A nanobody against a phage portal protein

The target, a portal protein from an unclassified Caudoviricetes phage, posed a problem of mixed chemistry. Its site set greasy and aromatic side chains beside an acidic loop, so a binder had to cover nonpolar surface while giving partners to the polar groups it buried. Nothing was measured: all structures and effects on binding were model predictions.

Target sequence: MANNLLDCVKQVYSNMSTPLNIYRAKVLSTSPIKCECLHNRKLVLSGNIIDVPKHIESISEGDTIYLMPYDDGQRYFMLGILGG

Starting nanobody: QVQLQESGGGLVQAGGSLRLSCAASERTSSLKVMGWFRQGPGKEREFAAAIGSFRGSTYYADSVKGRFTISRDNDKNTVYLQMNSLKPDDTAVYYCAASSLFLPSSSFTPDNFDYWGQGTQVTVSS

This is the structural model for those sequences.
């Protein structure tokens, strides 16, 4: 039943502790890393709170990157760099 | 659409205590951080305390650490600021604030908070 399935999905979603959020950001500098959230340009993230996985070997000023916040927004995991 | 309502302000003697409350009207799961800012006479609005919405981590300005405690009641969408050992310098209008974005603690500034209450006056007399 569509209503029963929708209710089940809503119940599972409401029990999740943290909704998934992915931020897009523009790299402002690389040493140290600074980036500006494109959704809220007043929010600048920098330095040691950004986790860069090993397979991302370089980033450049002007790149658009994808970040996932965790630890109530105190740390951010870099998911990737926008191609192109 | 989120409305924040403060209460609990007033006049208190130095060394005394007050407890401020802030009730959010809806959608507390969409709010990522809630907290308190204050504005003393002739001063800019400054950060006092905040609490993260999911892990409940707490953050305090140096001027209030050890004296103020922020907490929340998830069942009622309410955040509390317990203010102990009050000093005349704590005299200010206290504003409840909330953000729909996750923020690192270095970004707990007025510009990054989307929703604001009207403020409640706290006056600490000598």
């Amino acid at each position: 039943m569509a209503n029963n399935l929708l209710d089940c999905v809503k119940q599972v979603y409401s029990n999740m502790s943290t909704p998934l959020n992915i931020y897009r950001a523009k790299v402002l500098s690389t040493s140290p890393i600074k980036c500006e959230c494109l959704h809220n340009r007043k929010l600048v993230l920098s330095g040691n709170i950004i986790d860069v996985p090993k397979h991302i070997e370089s980033i450049s000023e002007g790149d658009t990157i994808y970040l996932m916040p965790y630890d109530d927004g105190q740390r951010y995991f870099m998911l990737g760099i926008l191609g192109g | 659409q989120v409305q924040l309502q403060e209460s609990g302000g007033g006049l208190v003697q130095a060394g005394g205590s007050l407890r401020l409350s802030c009730a959010a009207s809806e959608r507390t799961s969409s709010l990522k951080v809630m907290g308190w800012f204050r504005q003393g006479p002739g001063k800019e609005r400054e950060f006092a305390a905040a609490i993260g919405s999911f892990r409940g981590s707490t953050y305090y300005a140096d001027s209030v650490k050890g004296r103020f405690t922020i907490s929340r009641d998830n069942d009622k969408n309410t955040v509390y600021l317990q203010m102990n050992s009050l000093k005349p310098d704590d005299t200010a209008v206290y504003y409840c604030a909330a953000s729909s974005l996750f923020l690192p603690s270095s970004s707990f500034t007025p510009d990054n908070f989307d929703y604001w209450g009207q403020g409640t006056q706290v006056t600490v007399s000598s």

Numbering runs sequentially along each chain, without an antibody scheme. In the starting design, the first baseline, the binder's CDR2 loop met the target's acidic D71 and D72. Its CDR3 loop laid L101, F102, L103 and P104 across a surface including target Y23, L43, L45, I49, P69 and Y76. All mutations were in the binder.

After Y to F at position 59 and L to G at position 103, predicted binding was much weaker. Y59 had rested against target Q74, while L103 covered target L43 and hydrogen-bonded to Q74 through the backbone. The variant could not be placed reliably. Glycine removes a side chain and adds flexibility, a plausible cost, though the lost tyrosine hydroxyl may also have mattered.

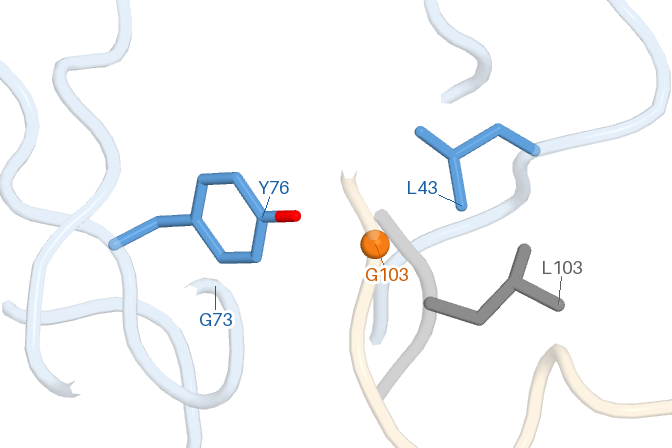
L to G at position 103 is shown with target L43, G73 and Y76, with the old side chain gray, the new orange and target residues blue. Here and below, any dashes link polar atoms that lie close in one sampled model; the text follows the consensus of the predictions, so the two can differ.

With L to T at position 103 and P to K at position 104, the predicted outcome was a large loss, with no dependable pose. P104 had nestled among target L43, L45, I49 and Y76. Lysine probably suited that greasy patch poorly, and threonine offered L43 less hydrocarbon.

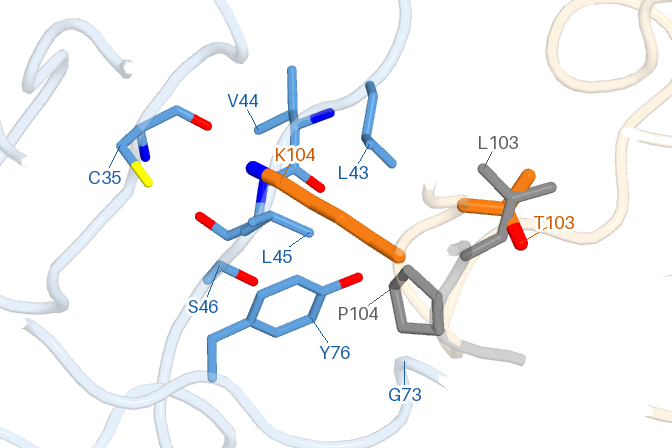
The mutations at 103 and 104 are laid onto the baseline pose near target L43, L45 and Y76.

Grafting G to R at position 52 and F to S at position 102 onto the baseline loosened its predicted grip. The pose became uncertain. F102 had lain against target N21, P69, D72 and G73, a span serine could hardly cover. Arginine also added bulk where glycine had only grazed target D72.

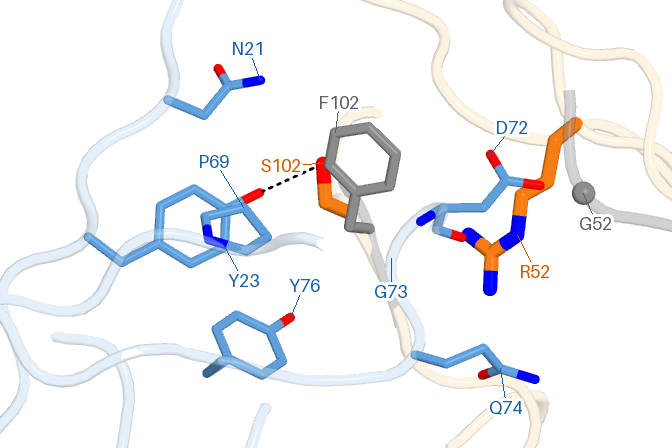
The mutations at 52 and 102 are shown with target N21, Y23, P69 and D72.

After G to Y at position 56, S to D at 57, L to F at 103 and F to R at 108, modelled binding deteriorated sharply. No reliable pose remained. G56 had made a backbone hydrogen bond to target D72, and S57 lay close by. The new rings may have crowded the interface, or aspartate may have repelled D72.

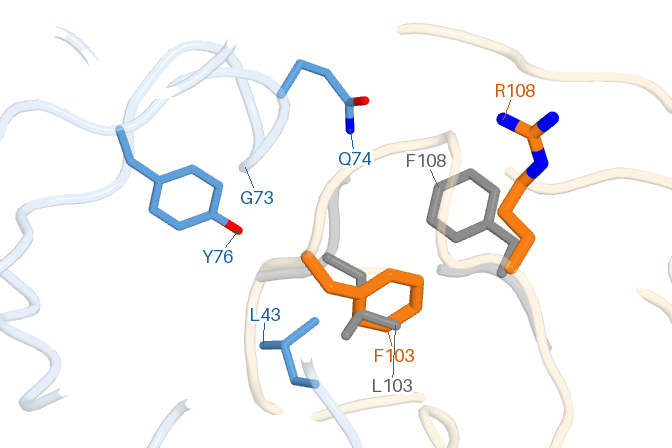
The mutations at 103 and 108 are laid onto the baseline pose near target L43, Q74 and Y76.

Together, G to R at position 52, F to D at 54, F to L at 102 and L to A at 103 were expected to lower affinity greatly. F54 had touched target T18, so side chains facing T18, P69 and L43 all shrank, while an acid arrived near target D72. Without a trustworthy pose, these possible costs were inseparable.

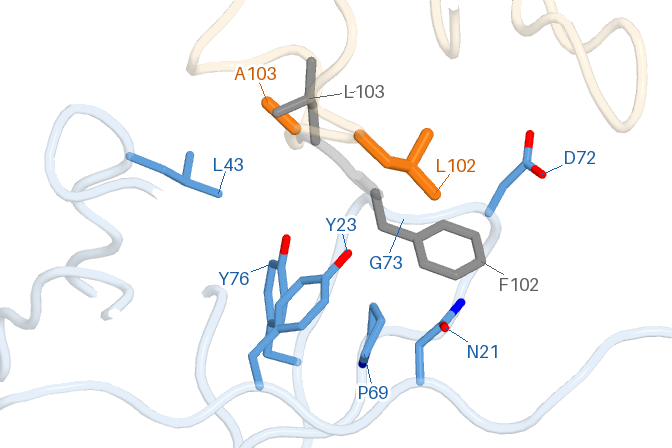
The mutations at 102 and 103 are shown with target Y23, L43 and P69.

Binding after K to D at position 32, L to A at 101, S to D at 106 and F to L at 108 was predicted to be far weaker, and the pose was unresolved. Only L101 had made substantial contact, with target Y23 and N40. Trimming it probably uncovered that surface, though added negative charge could also have hurt.

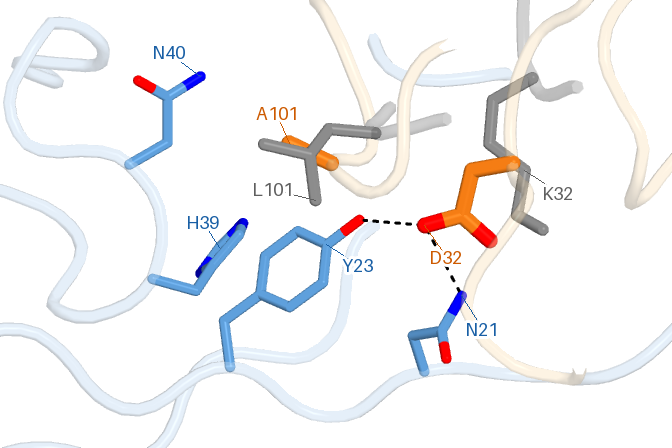
The mutations at 32 and 101 are shown with target N21, Y23 and N40.

For F to I at position 102 and L to F at 103, the computed outcome was a loss, with no settled placement. Both positions stayed hydrophobic, suggesting that shape mattered too: branched isoleucine replaced the flat ring against target P69, and a ring replaced leucine against target L43.

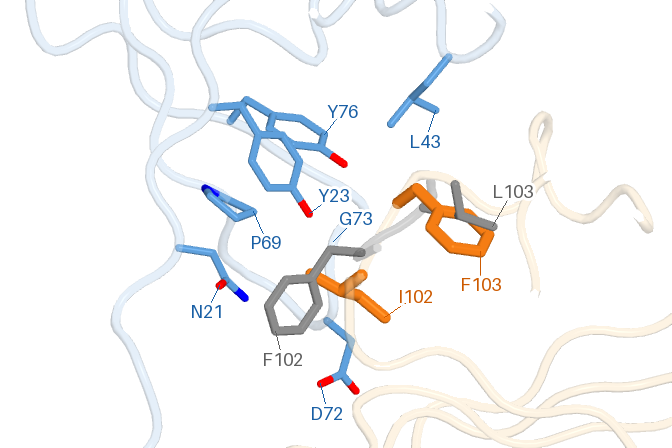
The mutations at 102 and 103 are shown with target L43, P69 and G73.

Adding G to A at position 52 and S to R at 57 left the predicted grip about unchanged. Both originals had merely brushed target D72. Now A52 pressed against it and R57 formed a salt bridge with target D71, but binder F54 and R55 lost their backbone hydrogen bonds to D72. Gains and losses apparently cancelled, and the starting design remained the baseline.

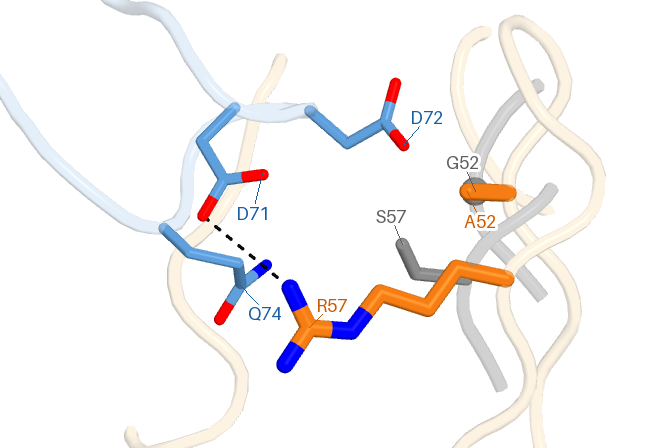
The mutations at 52 and 57 are shown with target D71, D72 and Q74.

Following G to E at position 56 and F to R at 108, predicted binding deteriorated. G56 had bonded to target D72, whereas F108 had only skimmed target Q74. Glutamate might have disturbed the loop, or removing the ring might have unsettled CDR3, but the pose was too uncertain to tell.

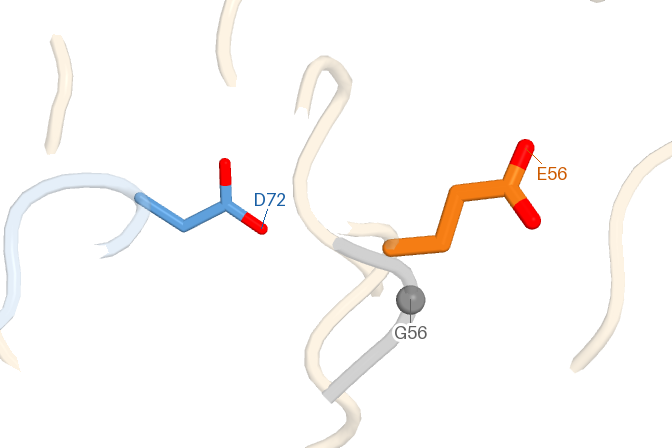
G to E at position 56 is shown beside target D72.

The combination of G to Y at position 52, S to R at 53, F to Q at 54 and F to W at 102 was expected to lower affinity. It gave no credible pose. Positions 52, 53 and 102 all bordered target D72, and enlarging them together may have overfilled that space.

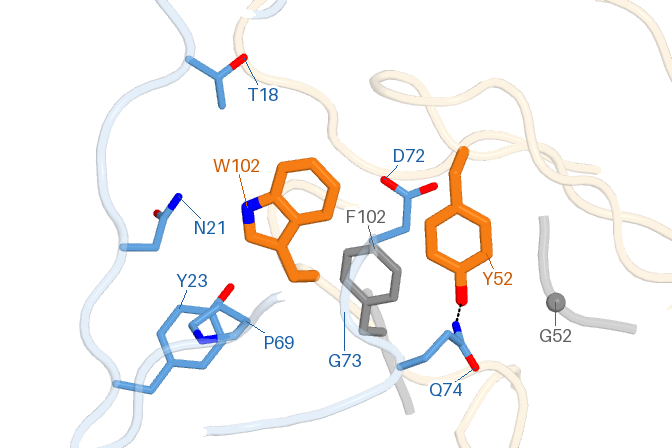
The mutations at 52 and 102 are shown with target N21, P69 and D72.

With F to H at position 54 and L to F at 101, predicted binding was much stronger. F101 kept leucine's contact with target Y23 and exchanged target N40 for H39, plausibly because a ring suited those aromatic neighbours. H54 gave up target T18 but retained the backbone bond to D72, while binder F102 lost its backbone bond to target Y76. Neither mutation was tested alone, and both entered the new baseline.

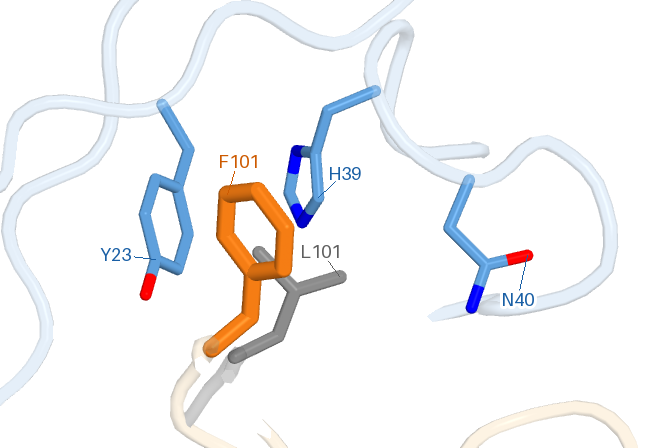
L to F at position 101 is shown with target Y23, H39 and N40.

The predicted outcome of H to M at position 54 and R to K at 55 was an improvement. M54 gained packing against target Y70 and D72, perhaps helped by its flexibility. K55 lost arginine's packing against D72 but preserved the salt bridge to target D71. Binder S53 and S57 also gained hydrogen bonds to D72, suggesting a better-seated loop. Both mutations were carried forward.

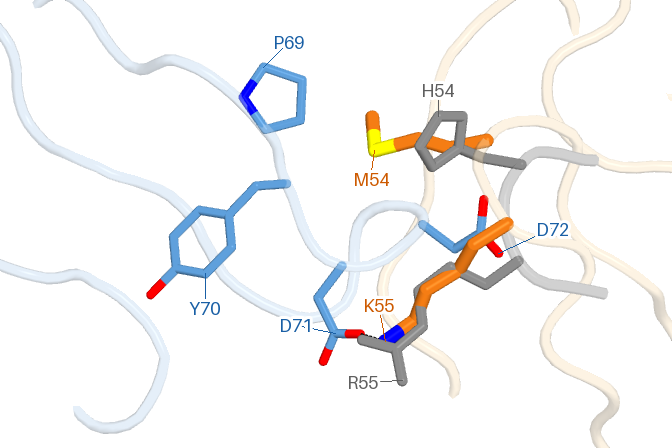
The mutations at 54 and 55 are shown with target P69, Y70, D71 and D72.

Introducing G to D at position 56, L to M at 103, S to A at 105 and D to E at 111 tightened the modelled grip. D56 kept the backbone bond to target D72, and M103 still covered target L43. A105 retained the backbone bond to target Q74 but lost serine's side-chain bond. E111 gave up the baseline's salt bridge with target K42, and binder P104 slipped off L43. These contacts did not explain the gain. This variant became the baseline.

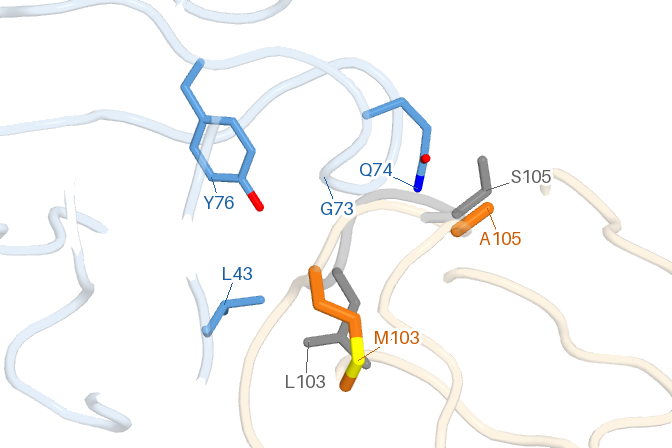
The mutations at 103 and 105 are shown with target L43, Q74 and Y76.

After S to L at position 53, S to R at 57, P to E at 104 and S to H at 107, computed binding deteriorated steeply, leaving no reliable pose. Glutamate brought charge to proline's nonpolar seat against target L45, I49 and Y76. Arginine at 57 had been tolerated earlier, but here it replaced a serine that now hydrogen-bonded to target D72.

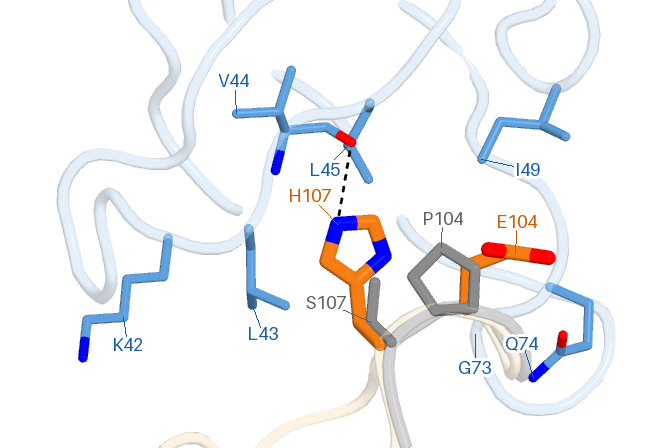
The mutations at 104 and 107 are shown with target L43, L45 and I49.

Reverting M to F at position 54 and M to L at 103 was expected to lower affinity. F54 lost methionine's packing against target P69, Y70 and D72, whereas L103 kept the same partners and binder P104 regained target L43. That pointed to position 54, although the mutations were not separated.

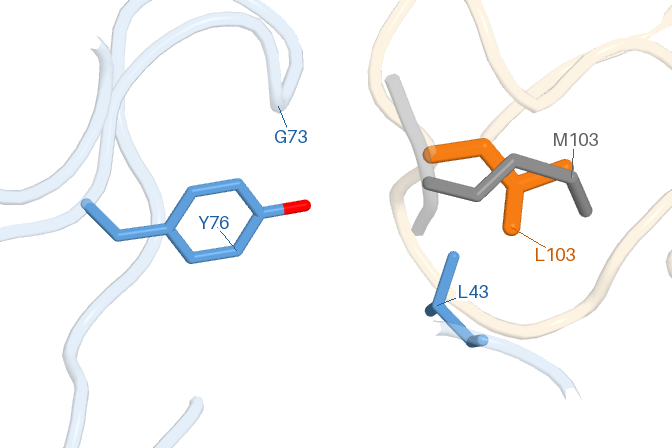
M to L at position 103 is shown with target L43, G73 and Y76.

Binding after Y to W at position 59, F to V at 102, P to I at 104 and N to D at 112 was predicted to be much weaker, with no convincing pose. The replaced residues had engaged target Q74, P69, L45 and N40, respectively. Losing the phenyl ring and proline's rigidity may have undone CDR3's fit.

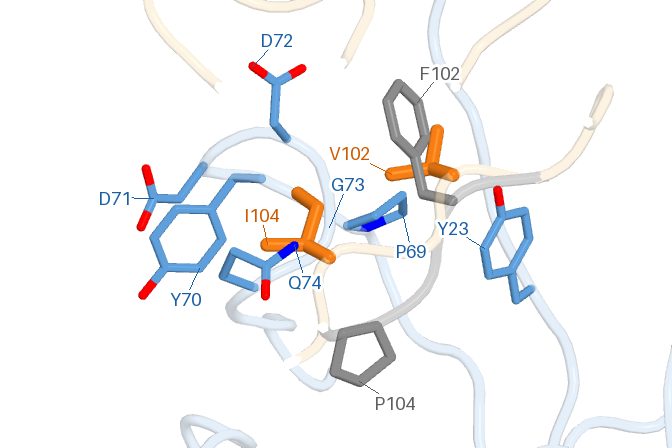
The mutations at 102 and 104 are laid onto the baseline pose near target Y23, P69 and G73.

The best design carried M54, K55, D56, F101, M103, A105 and E111. Its interface was confidently modelled, and its predicted binding far exceeded the starting design's.

Final sequence: QVQLQESGGGLVQAGGSLRLSCAASERTSSLKVMGWFRQGPGKEREFAAAIGSMKDSTYYADSVKGRFTISRDNDKNTVYLQMNSLKPDDTAVYYCAASSFFMPASSFTPENFDYWGQGTQVTVSS

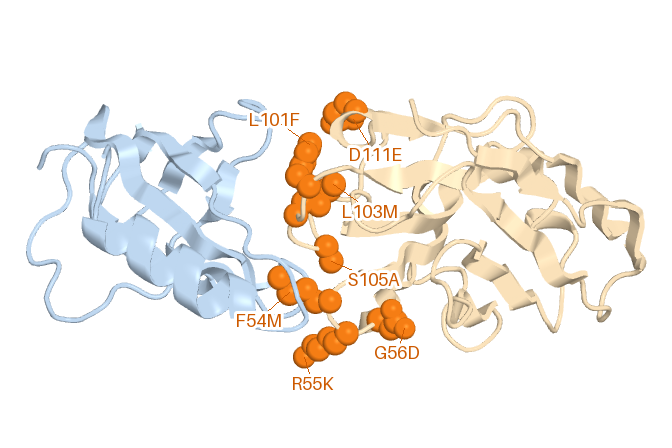
The final complex shows the target in pale blue, the binder in pale orange and the changed side chains as orange spheres.

The predictions favored a CDR2 that surrounded target D72 with backbone hydrogen bonds from positions 53 to 57, with serine at 57, a positive residue at 55 for target D71, and methionine at 54 against target P69 and Y70. In CDR3 they favored phenylalanine at 101 for target Y23 and H39, phenylalanine at 102 over target P69 and G73, methionine or leucine at 103 for target L43, and proline at 104 against target L45, I49 and Y76. Backbone bonds from 103 and 105 held target Q74, with binder Y59 alongside, and binder N112 bonded to target N40. Though drawn from combined mutations, the predictions argued against bulk at 52, replacing F102, small residues at 101 or 103, and charge at 104.